The target here is a DUF1579 domain-containing protein from a Deltaproteobacteria bacterium, and the binder is an 88-residue helical minibinder. Nothing was tested at the bench: the structures and all the effects on binding are model predictions.

Target sequence: MLVKNDAKGMTMRKLHPADEKPEGVEIPEAYCGAQPLDVPSDVKAFFGKTGRWWGTWKSPQVGGKYDAVLAVREIYQRDGCWEAKIIYASAPYPKWYVEGGNWERVGSFIRKPSGKMLLSVRHPTVGVMEFWFDKNRLHGKLSMRFMLLRISLRPVP

Starting binder sequence: MREEILEALRDVFEKEFERKLERGGDEEEVERDRERARRLFDKAEELPDEELEEVAALIIIKAFSFPIDKDNYEALLRLLEFLLEENN

In silico complex, binder last:
Amino acid sequence: MLVKNDAKGMTMRKLHPADEKPEGVEIPEAYCGAQPLDVPSDVKAFFGKTGRWWGTWKSPQVGGKYDAVLAVREIYQRDGCWEAKIIYASAPYPKWYVEGGNWERVGSFIRKPSGKMLLSVRHPTVGVMEFWFDKNRLHGKLSMRFMLLRISLRPVP
Amino acid sequence: MREEILEALRDVFEKEFERKLERGGDEEEVERDRERARRLFDKAEELPDEELEEVAALIIIKAFSFPIDKDNYEALLRLLEFLLEENN
């Protein structure tokens, strides 16, 4: 039975409980991943409890924010390096002309000289996203020549 | 900073045109759209710094949000044209 009224966009946007998936974000069911096994703890942290993380991108350049989910499906080694299959999903945000959707990529784990672990995900036309774990959150940034987007992702059930 | 912003704007579109060709897009159609983009970049160069930065940022954010498996440059061209008309 489909939702029978137009209240979904108005009511649901105002009610974002911390434990619920953001409204308007679609993640394919195939991205309900299993807990990774035999993975170092600092890499495993990027999966968290369910592999799914929710947050809101912010930009100082255009003064807005939009909701997104990062789903970490699978963590594995290739050529001596750890990698993850991820899906990124965003909600519509008309103020920024964002229509929403999702996309899949393989991200690479990179250990910084400081010992910190990054998950690096390359977008084909825009730039590179970097994520890092701290205090039960994933933090992320998208850096380009003149602009920076930042996100703080919390676990999603 | 104007030059860096303009280069970023052009680079996003060029990468989208290259993706279209890699996916089997029509070369004549892409070339016409490159010419259309060049005319729009010429108009963007006439904007004041603050407006240019905002326009470029919105284009890049839209490009970032698109599904990677789709051809998106026509939507980016339409948005750029719309934003430039809003500022003329």

In the modelled complex, the starting design laid three helices against a target face built from strands and the loops joining them. Helix 1 ran past the target's Thr125, Arg145 and Phe146, with binder Ile5 and Ala8 against Phe146 and Lys15, Glu16 and Arg19 near Thr125. Helix 3 crossed the middle. Its Phe64 sat among target residues Trp57, Tyr66, Tyr88, His123, Val126, Met129 and Leu142, while Leu58, Ile60 and Ile61 covered neighbouring hydrophobic side chains and Lys62 hydrogen-bonded to the backbone of Tyr97. Helix 4 placed Leu79, Phe82 and Leu83 against the Tyr97 side. Each mutant below was built on the best design so far, the incumbent, and compared with it.

The first mutant carried E86K, near the end of helix 4. It was predicted to strengthen binding and became the incumbent. Glu86 had made no lasting contact with the target, whereas Lys86 hydrogen-bonded to the target's Tyr97. That added polar contact is a plausible source of the gain.

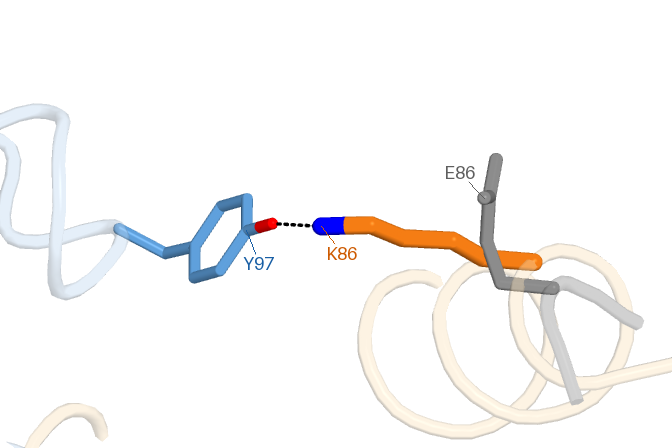
Close-up of E86K, with the old side chain in gray, the new one in orange and the target's Tyr97 in blue. These views use one predicted model apiece and draw its polar contacts as dashes; the text counts only contacts that most of the models share.

Next came A63F, on helix 3. This mutation was predicted to weaken binding, so the incumbent stayed. Ala63 had only grazed the target's His123 and Val126; Phe63 made a fuller contact with Val126. The extra contact evidently did not pay, perhaps because so large a ring was hard to accommodate where a methyl group had been.

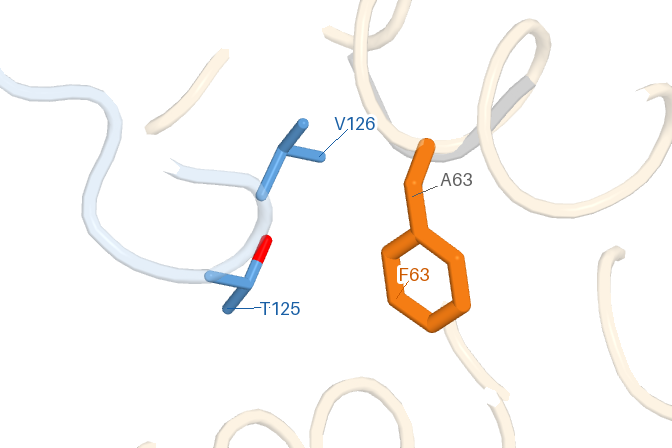
Close-up of A63F, with the target's Thr125 and Val126.

F64Y then changed the central aromatic residue of helix 3. Computed binding went down, and the mutation was dropped. Tyr64 kept most of Phe64's neighbours, including the target's Tyr88, Val126, Met129 and Leu142, but lost contact with Trp57 and the backbone hydrogen bond to Trp103. The added hydroxyl may have been unwelcome in a largely hydrophobic pocket.

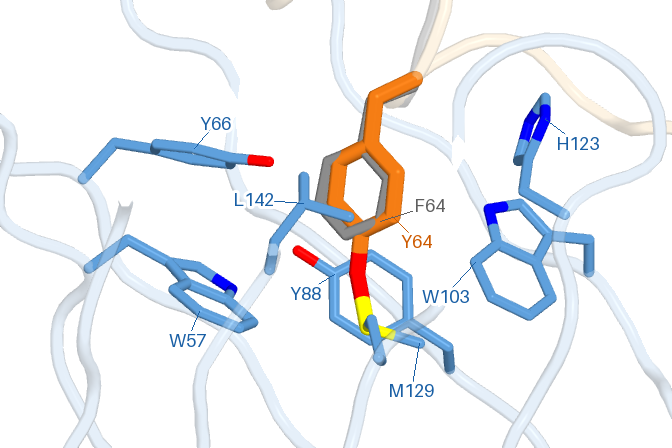
Close-up of F64Y, with the target's Trp57, Tyr66, Tyr88, Trp103, His123, Met129 and Leu142.

The I60V/I61T/K62R mutant altered three successive residues of helix 3. It underperformed the incumbent in silico and was set aside. Val60 kept its target neighbours Val126, Met144, Phe146 and Met147. Arg62 kept the hydrogen bond to the backbone of Tyr97 and added a salt bridge with the target's Glu99. Thr61, however, lost Met147 while holding Trp96 and gaining Tyr66. Swapping a hydrophobic side chain for a more polar one at 61 is a reasonable suspect, though the three mutations were not separated.

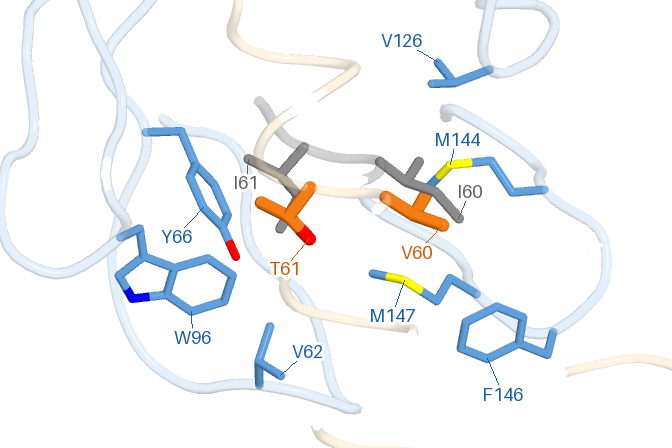
Close-up of I60V and I61T, with the target's Val62, Tyr66, Trp96, Val126, Met144, Phe146 and Met147.

E4D/K15R/F66Q combined two changes on helix 1 with one in the loop after helix 3. It outperformed the incumbent in silico and replaced it. Asp4 made a firmer contact with the target's Arg145 than Glu4 had, although Glu7 lost its salt bridge to that same arginine. Arg15 stayed against Thr125 and gained a hydrogen bond to its backbone. Gln66, like Phe66, only brushed Trp103. These contacts do not show which mutation mattered.

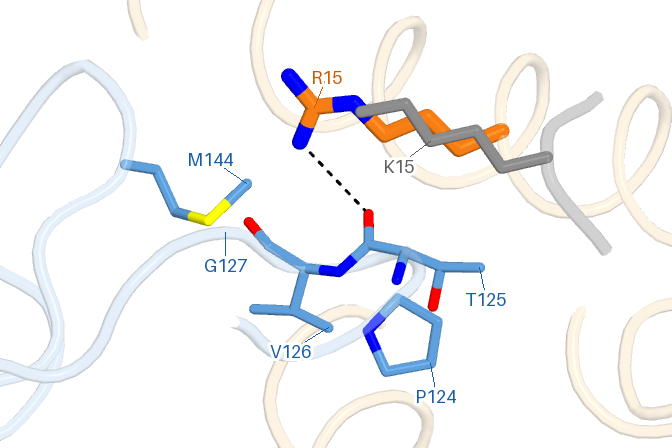
Close-up of K15R, with the target's Pro124, Thr125, Val126, Gly127 and Met144.

R78D reversed a charge on helix 4. The mutation was predicted to be tolerated, with no real change in binding, and the incumbent stood. Neither Arg78 nor Asp78 made a lasting contact with the target, which fits the flat result.

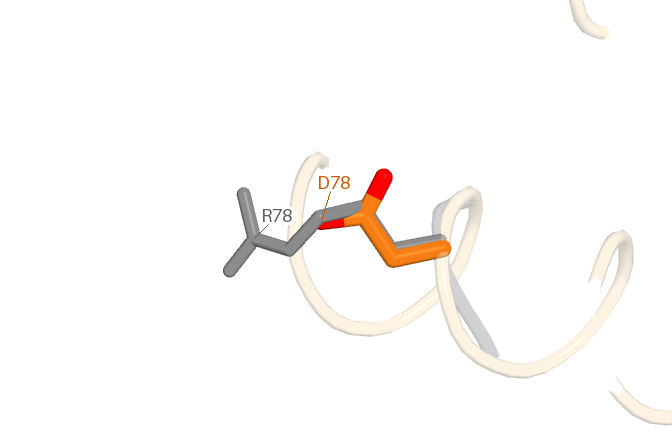
Close-up of R78D, where no target residue is close enough to be drawn.

The E54K/L58F/F64W mutant changed three helix 3 positions. It was predicted to weaken binding and was not kept. Lys54 held the target's Val62 less well than Glu54 had. Phe58 kept Leu58's contacts with Val62, Trp96 and Tyr97. Trp64 kept the backbone hydrogen bond to Trp103 but lost its side-chain contact there. The larger tryptophan may have fitted the crowded pocket poorly, but this combination cannot prove it.

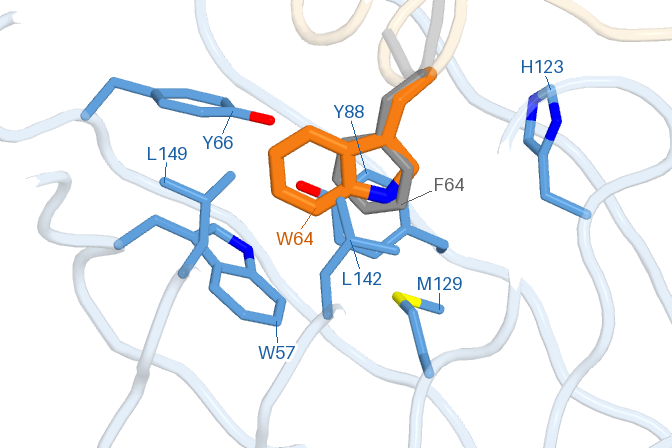
Close-up of F64W, with the target's Trp57, Tyr66, Tyr88, His123, Met129, Leu142 and Leu149.

R15K restored the original lysine on helix 1. Computed binding was essentially unchanged, so the incumbent remained. Lys15 still lay against the target's Thr125 but lost the hydrogen bond to its backbone. A long, positively charged chain of either kind seemed to suffice, which suggests that K15R alone did not account for the earlier triple mutant's gain.

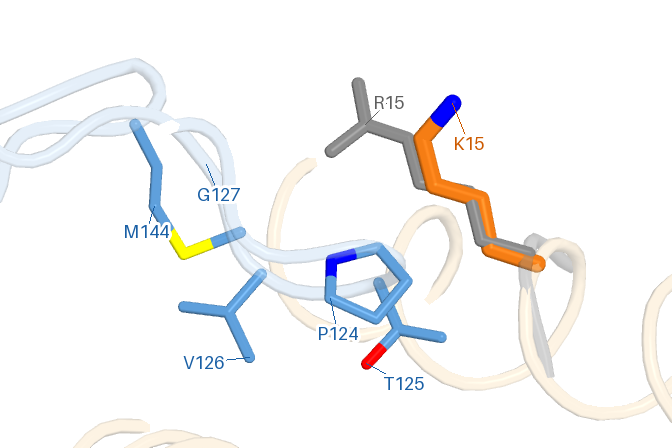
Close-up of R15K, with the target's Pro124, Thr125, Val126, Gly127 and Met144.

A8S/R15K paired that same lysine with a serine one helical stretch earlier. The pair was predicted to be tolerated, again with no clear change, and was not carried forward. Ser8 kept Ala8's contacts with the target's Met144 and Phe146 and added a hydrogen bond to the backbone of Arg145. Both residues are small, which may be what this spot requires; the extra hydrogen bond brought no visible benefit.

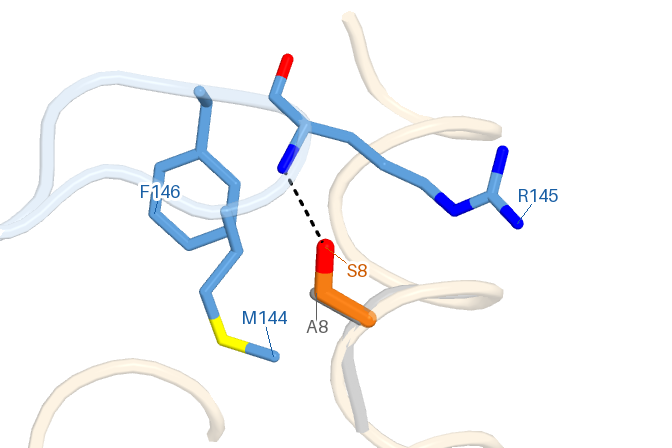
Close-up of A8S, with the target's Met144, Arg145 and Phe146.

R19F/K20A removed two positive charges from helix 1. It was predicted to be advantageous and became the new incumbent. Phe19 touched the same target residues as Arg19 had, Pro124 and Thr125, while position 20 made no lasting contact before or after. An aromatic ring suits a proline surface, so Phe19 is the likelier contributor, but the two mutations were never tested apart.

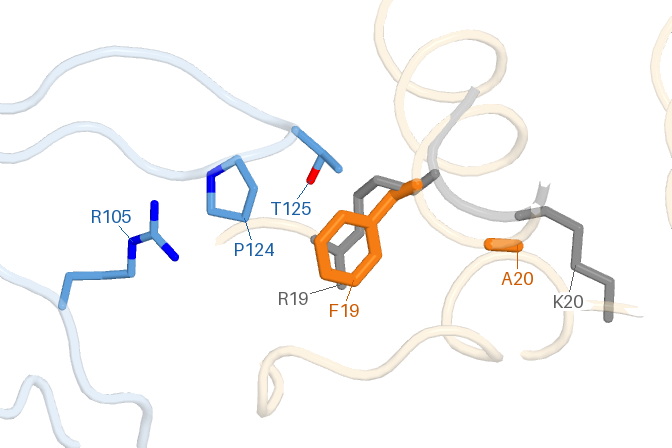
Close-up of R19F and K20A, with the target's Arg105, Pro124 and Thr125.

The E16Q/E53K/F64W mutant spanned helices 1 and 3. It was predicted to be severely damaging, and the incumbent was retained. Gln16 kept both the contact and the hydrogen bond with the target's Thr125. Lys53 lost Gln61 but kept Phe146. Trp64 gained hydrogen bonds to Tyr66 and Tyr88 yet lost Trp57. Tryptophan's bulk is again a suspect, this time alongside the charge reversal at 53, and the contacts alone do not explain so large a drop.

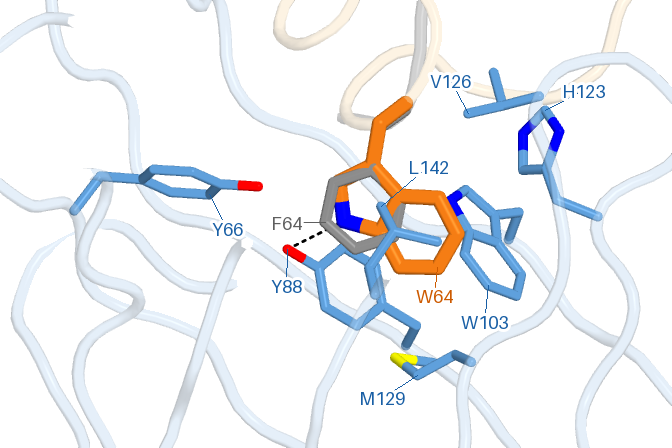
Close-up of F64W, with the target's Tyr66, Tyr88, Trp103, His123, Val126, Met129 and Leu142.

R15S/F19G shortened two helix 1 side chains. Computed binding went down, and neither mutation was kept. Ser15 still reached the target's Thr125, but Gly19 lost both Pro124 and Thr125. Glycine has no side chain to cover that surface, a likely part of the loss, although the shortened residue at 15 may have contributed.

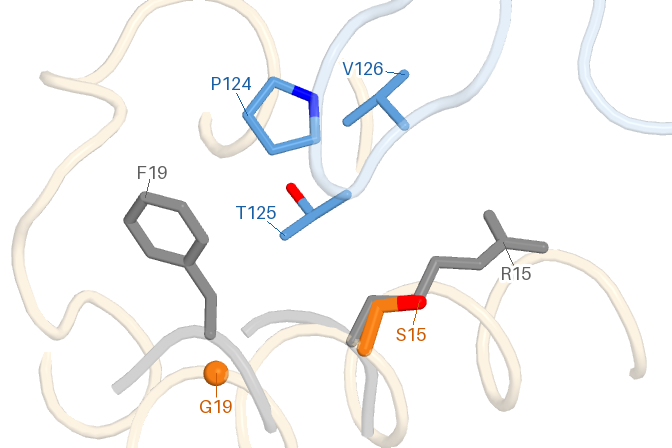
Close-up of R15S and F19G, with the target's Pro124, Thr125 and Val126.

R2K exchanged one positive residue for another near the start of helix 1. It was predicted to be neutral, leaving the incumbent in place. Neither side chain made a lasting contact with the target, and the charge was preserved, so little change would be expected.

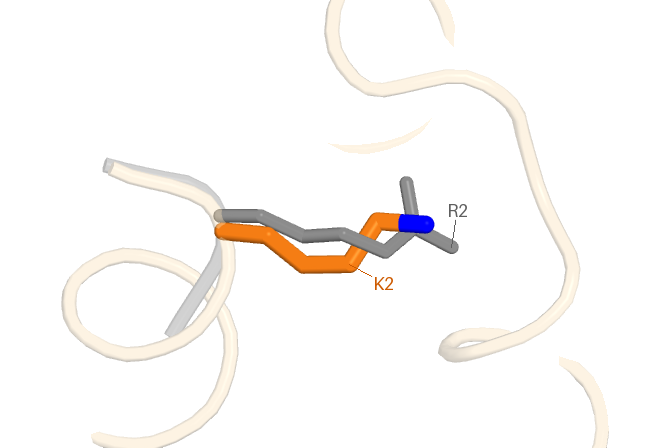
Close-up of R2K, where no target residue is close enough to be drawn.

I5V/R15K made two conservative changes on helix 1. Predicted binding held level, and the incumbent stayed. Val5 kept Ile5's contact with the target's Phe146, and Lys15 kept Arg15's with Thr125. Each replacement preserved the character of the original side chain, hydrophobic at 5 and positive at 15.

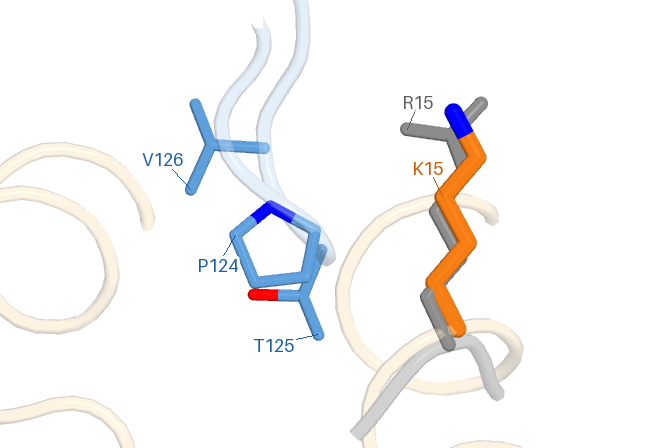
Close-up of R15K, with the target's Pro124, Thr125 and Val126.

I5V/A56G/L80F touched helices 1, 3 and 4. The mutant was predicted to be tolerated, with no meaningful shift, and was not adopted. Val5 again held the target's Phe146, whereas Gly56 met that residue only lightly where Ala56 had made a fuller contact. Position 80 did not engage the target with either side chain. Losing a single methyl group at 56 appeared to cost little.

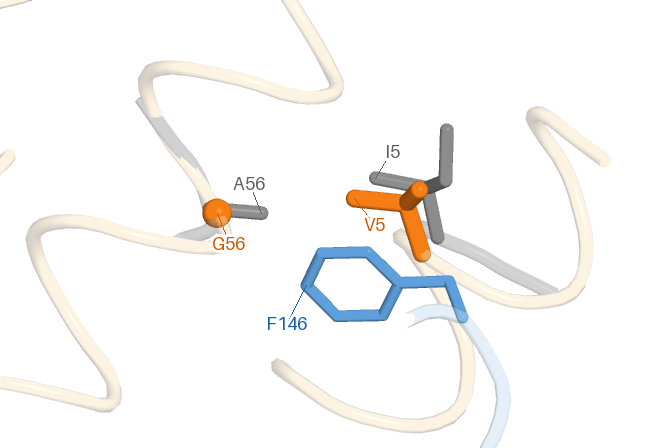
Close-up of I5V and A56G, with the target's Phe146.

E53Q/Q66Y/F82Q changed helix 3, the following loop and helix 4. It was expected to hurt binding, and the incumbent held. Gln53 kept Glu53's contacts with the target's Gln61 and Phe146, and Tyr66 gained a contact and a hydrogen bond with Glu99. Gln82, by contrast, largely lost Phe82's contact with Tyr97. Replacing an aromatic ring with a polar chain beside a tyrosine may explain the decline, but the mutations were not separated.

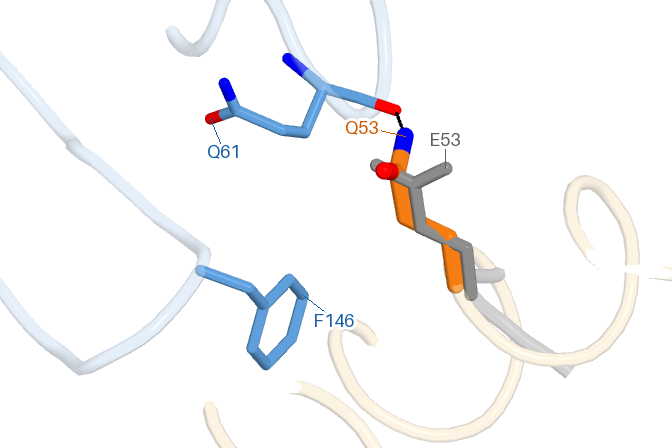
Close-up of E53Q, with the target's Gln61 and Phe146.

L58F, on helix 3, was tested alone. It was predicted to be tolerated, without a clear change, so Leu58 stayed. Phe58 rested against the same target residues, Val62, Trp96 and Tyr97. Either hydrophobic side chain seemed to serve, which makes L58F an unlikely main cause of the earlier E54K/L58F/F64W loss.

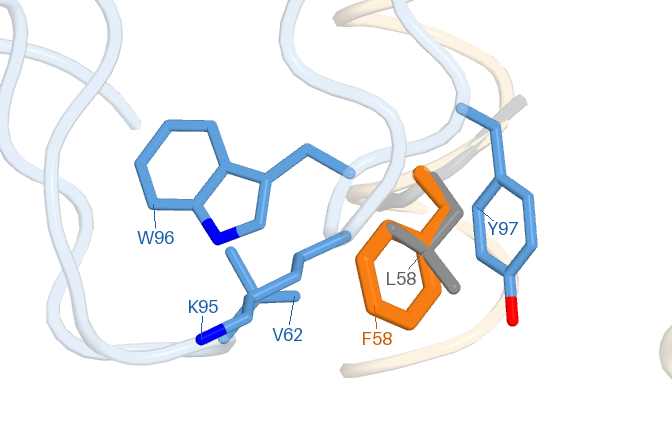
Close-up of L58F, with the target's Val62, Lys95, Trp96 and Tyr97.

The best design overall was therefore the R19F/K20A mutant, which also carried E86K and E4D/K15R/F66Q. Its computed binding was far stronger than that of the starting design.

Final binder sequence: MREDILEALRDVFEREFEFALERGGDEEEVERDRERARRLFDKAEELPDEELEEVAALIIIKAFSQPIDKDNYEALLRLLEFLLEKNN

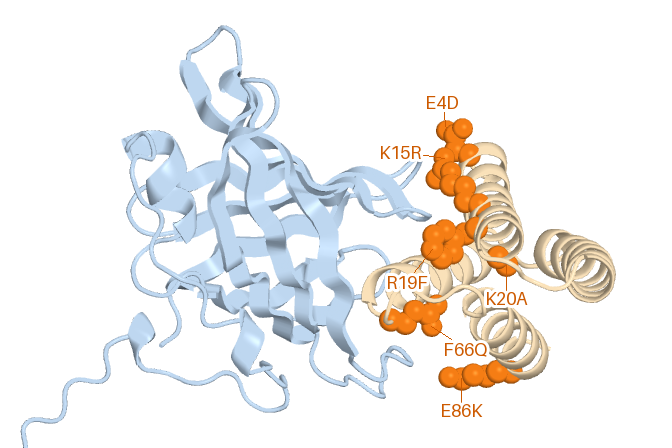
The whole final complex, with the target in pale blue, the binder in pale orange and the side chains that differ from the start as orange spheres.

For this target, the predictions favor a hydrophobic helix 3 at the centre of the interface. Phenylalanine is the best choice seen at 64: tyrosine alone was worse, and both combinations containing tryptophan lost ground. Position 58 accepts leucine or phenylalanine, 63 is better small than filled with phenylalanine, and isoleucine is the safer choice at 61, though threonine there was tested only in company. Lys62 offers a useful hydrogen bond to the backbone of the target's Tyr97.

Along helix 1, position 5 needs a modest hydrophobic residue and position 8 a small one, both facing the target's Phe146. Position 15 takes lysine or arginine equally well. Phenylalanine at 19 appears to suit the target's Pro124 and Thr125, and glycine there is best avoided, with the caution that both results came from paired mutations. On helix 4, Lys86 is the clearest single gain, and Phe82 is probably worth keeping against Tyr97. Positions 2 and 78, which do not reach the target, offer little to win by swapping one charged residue for another.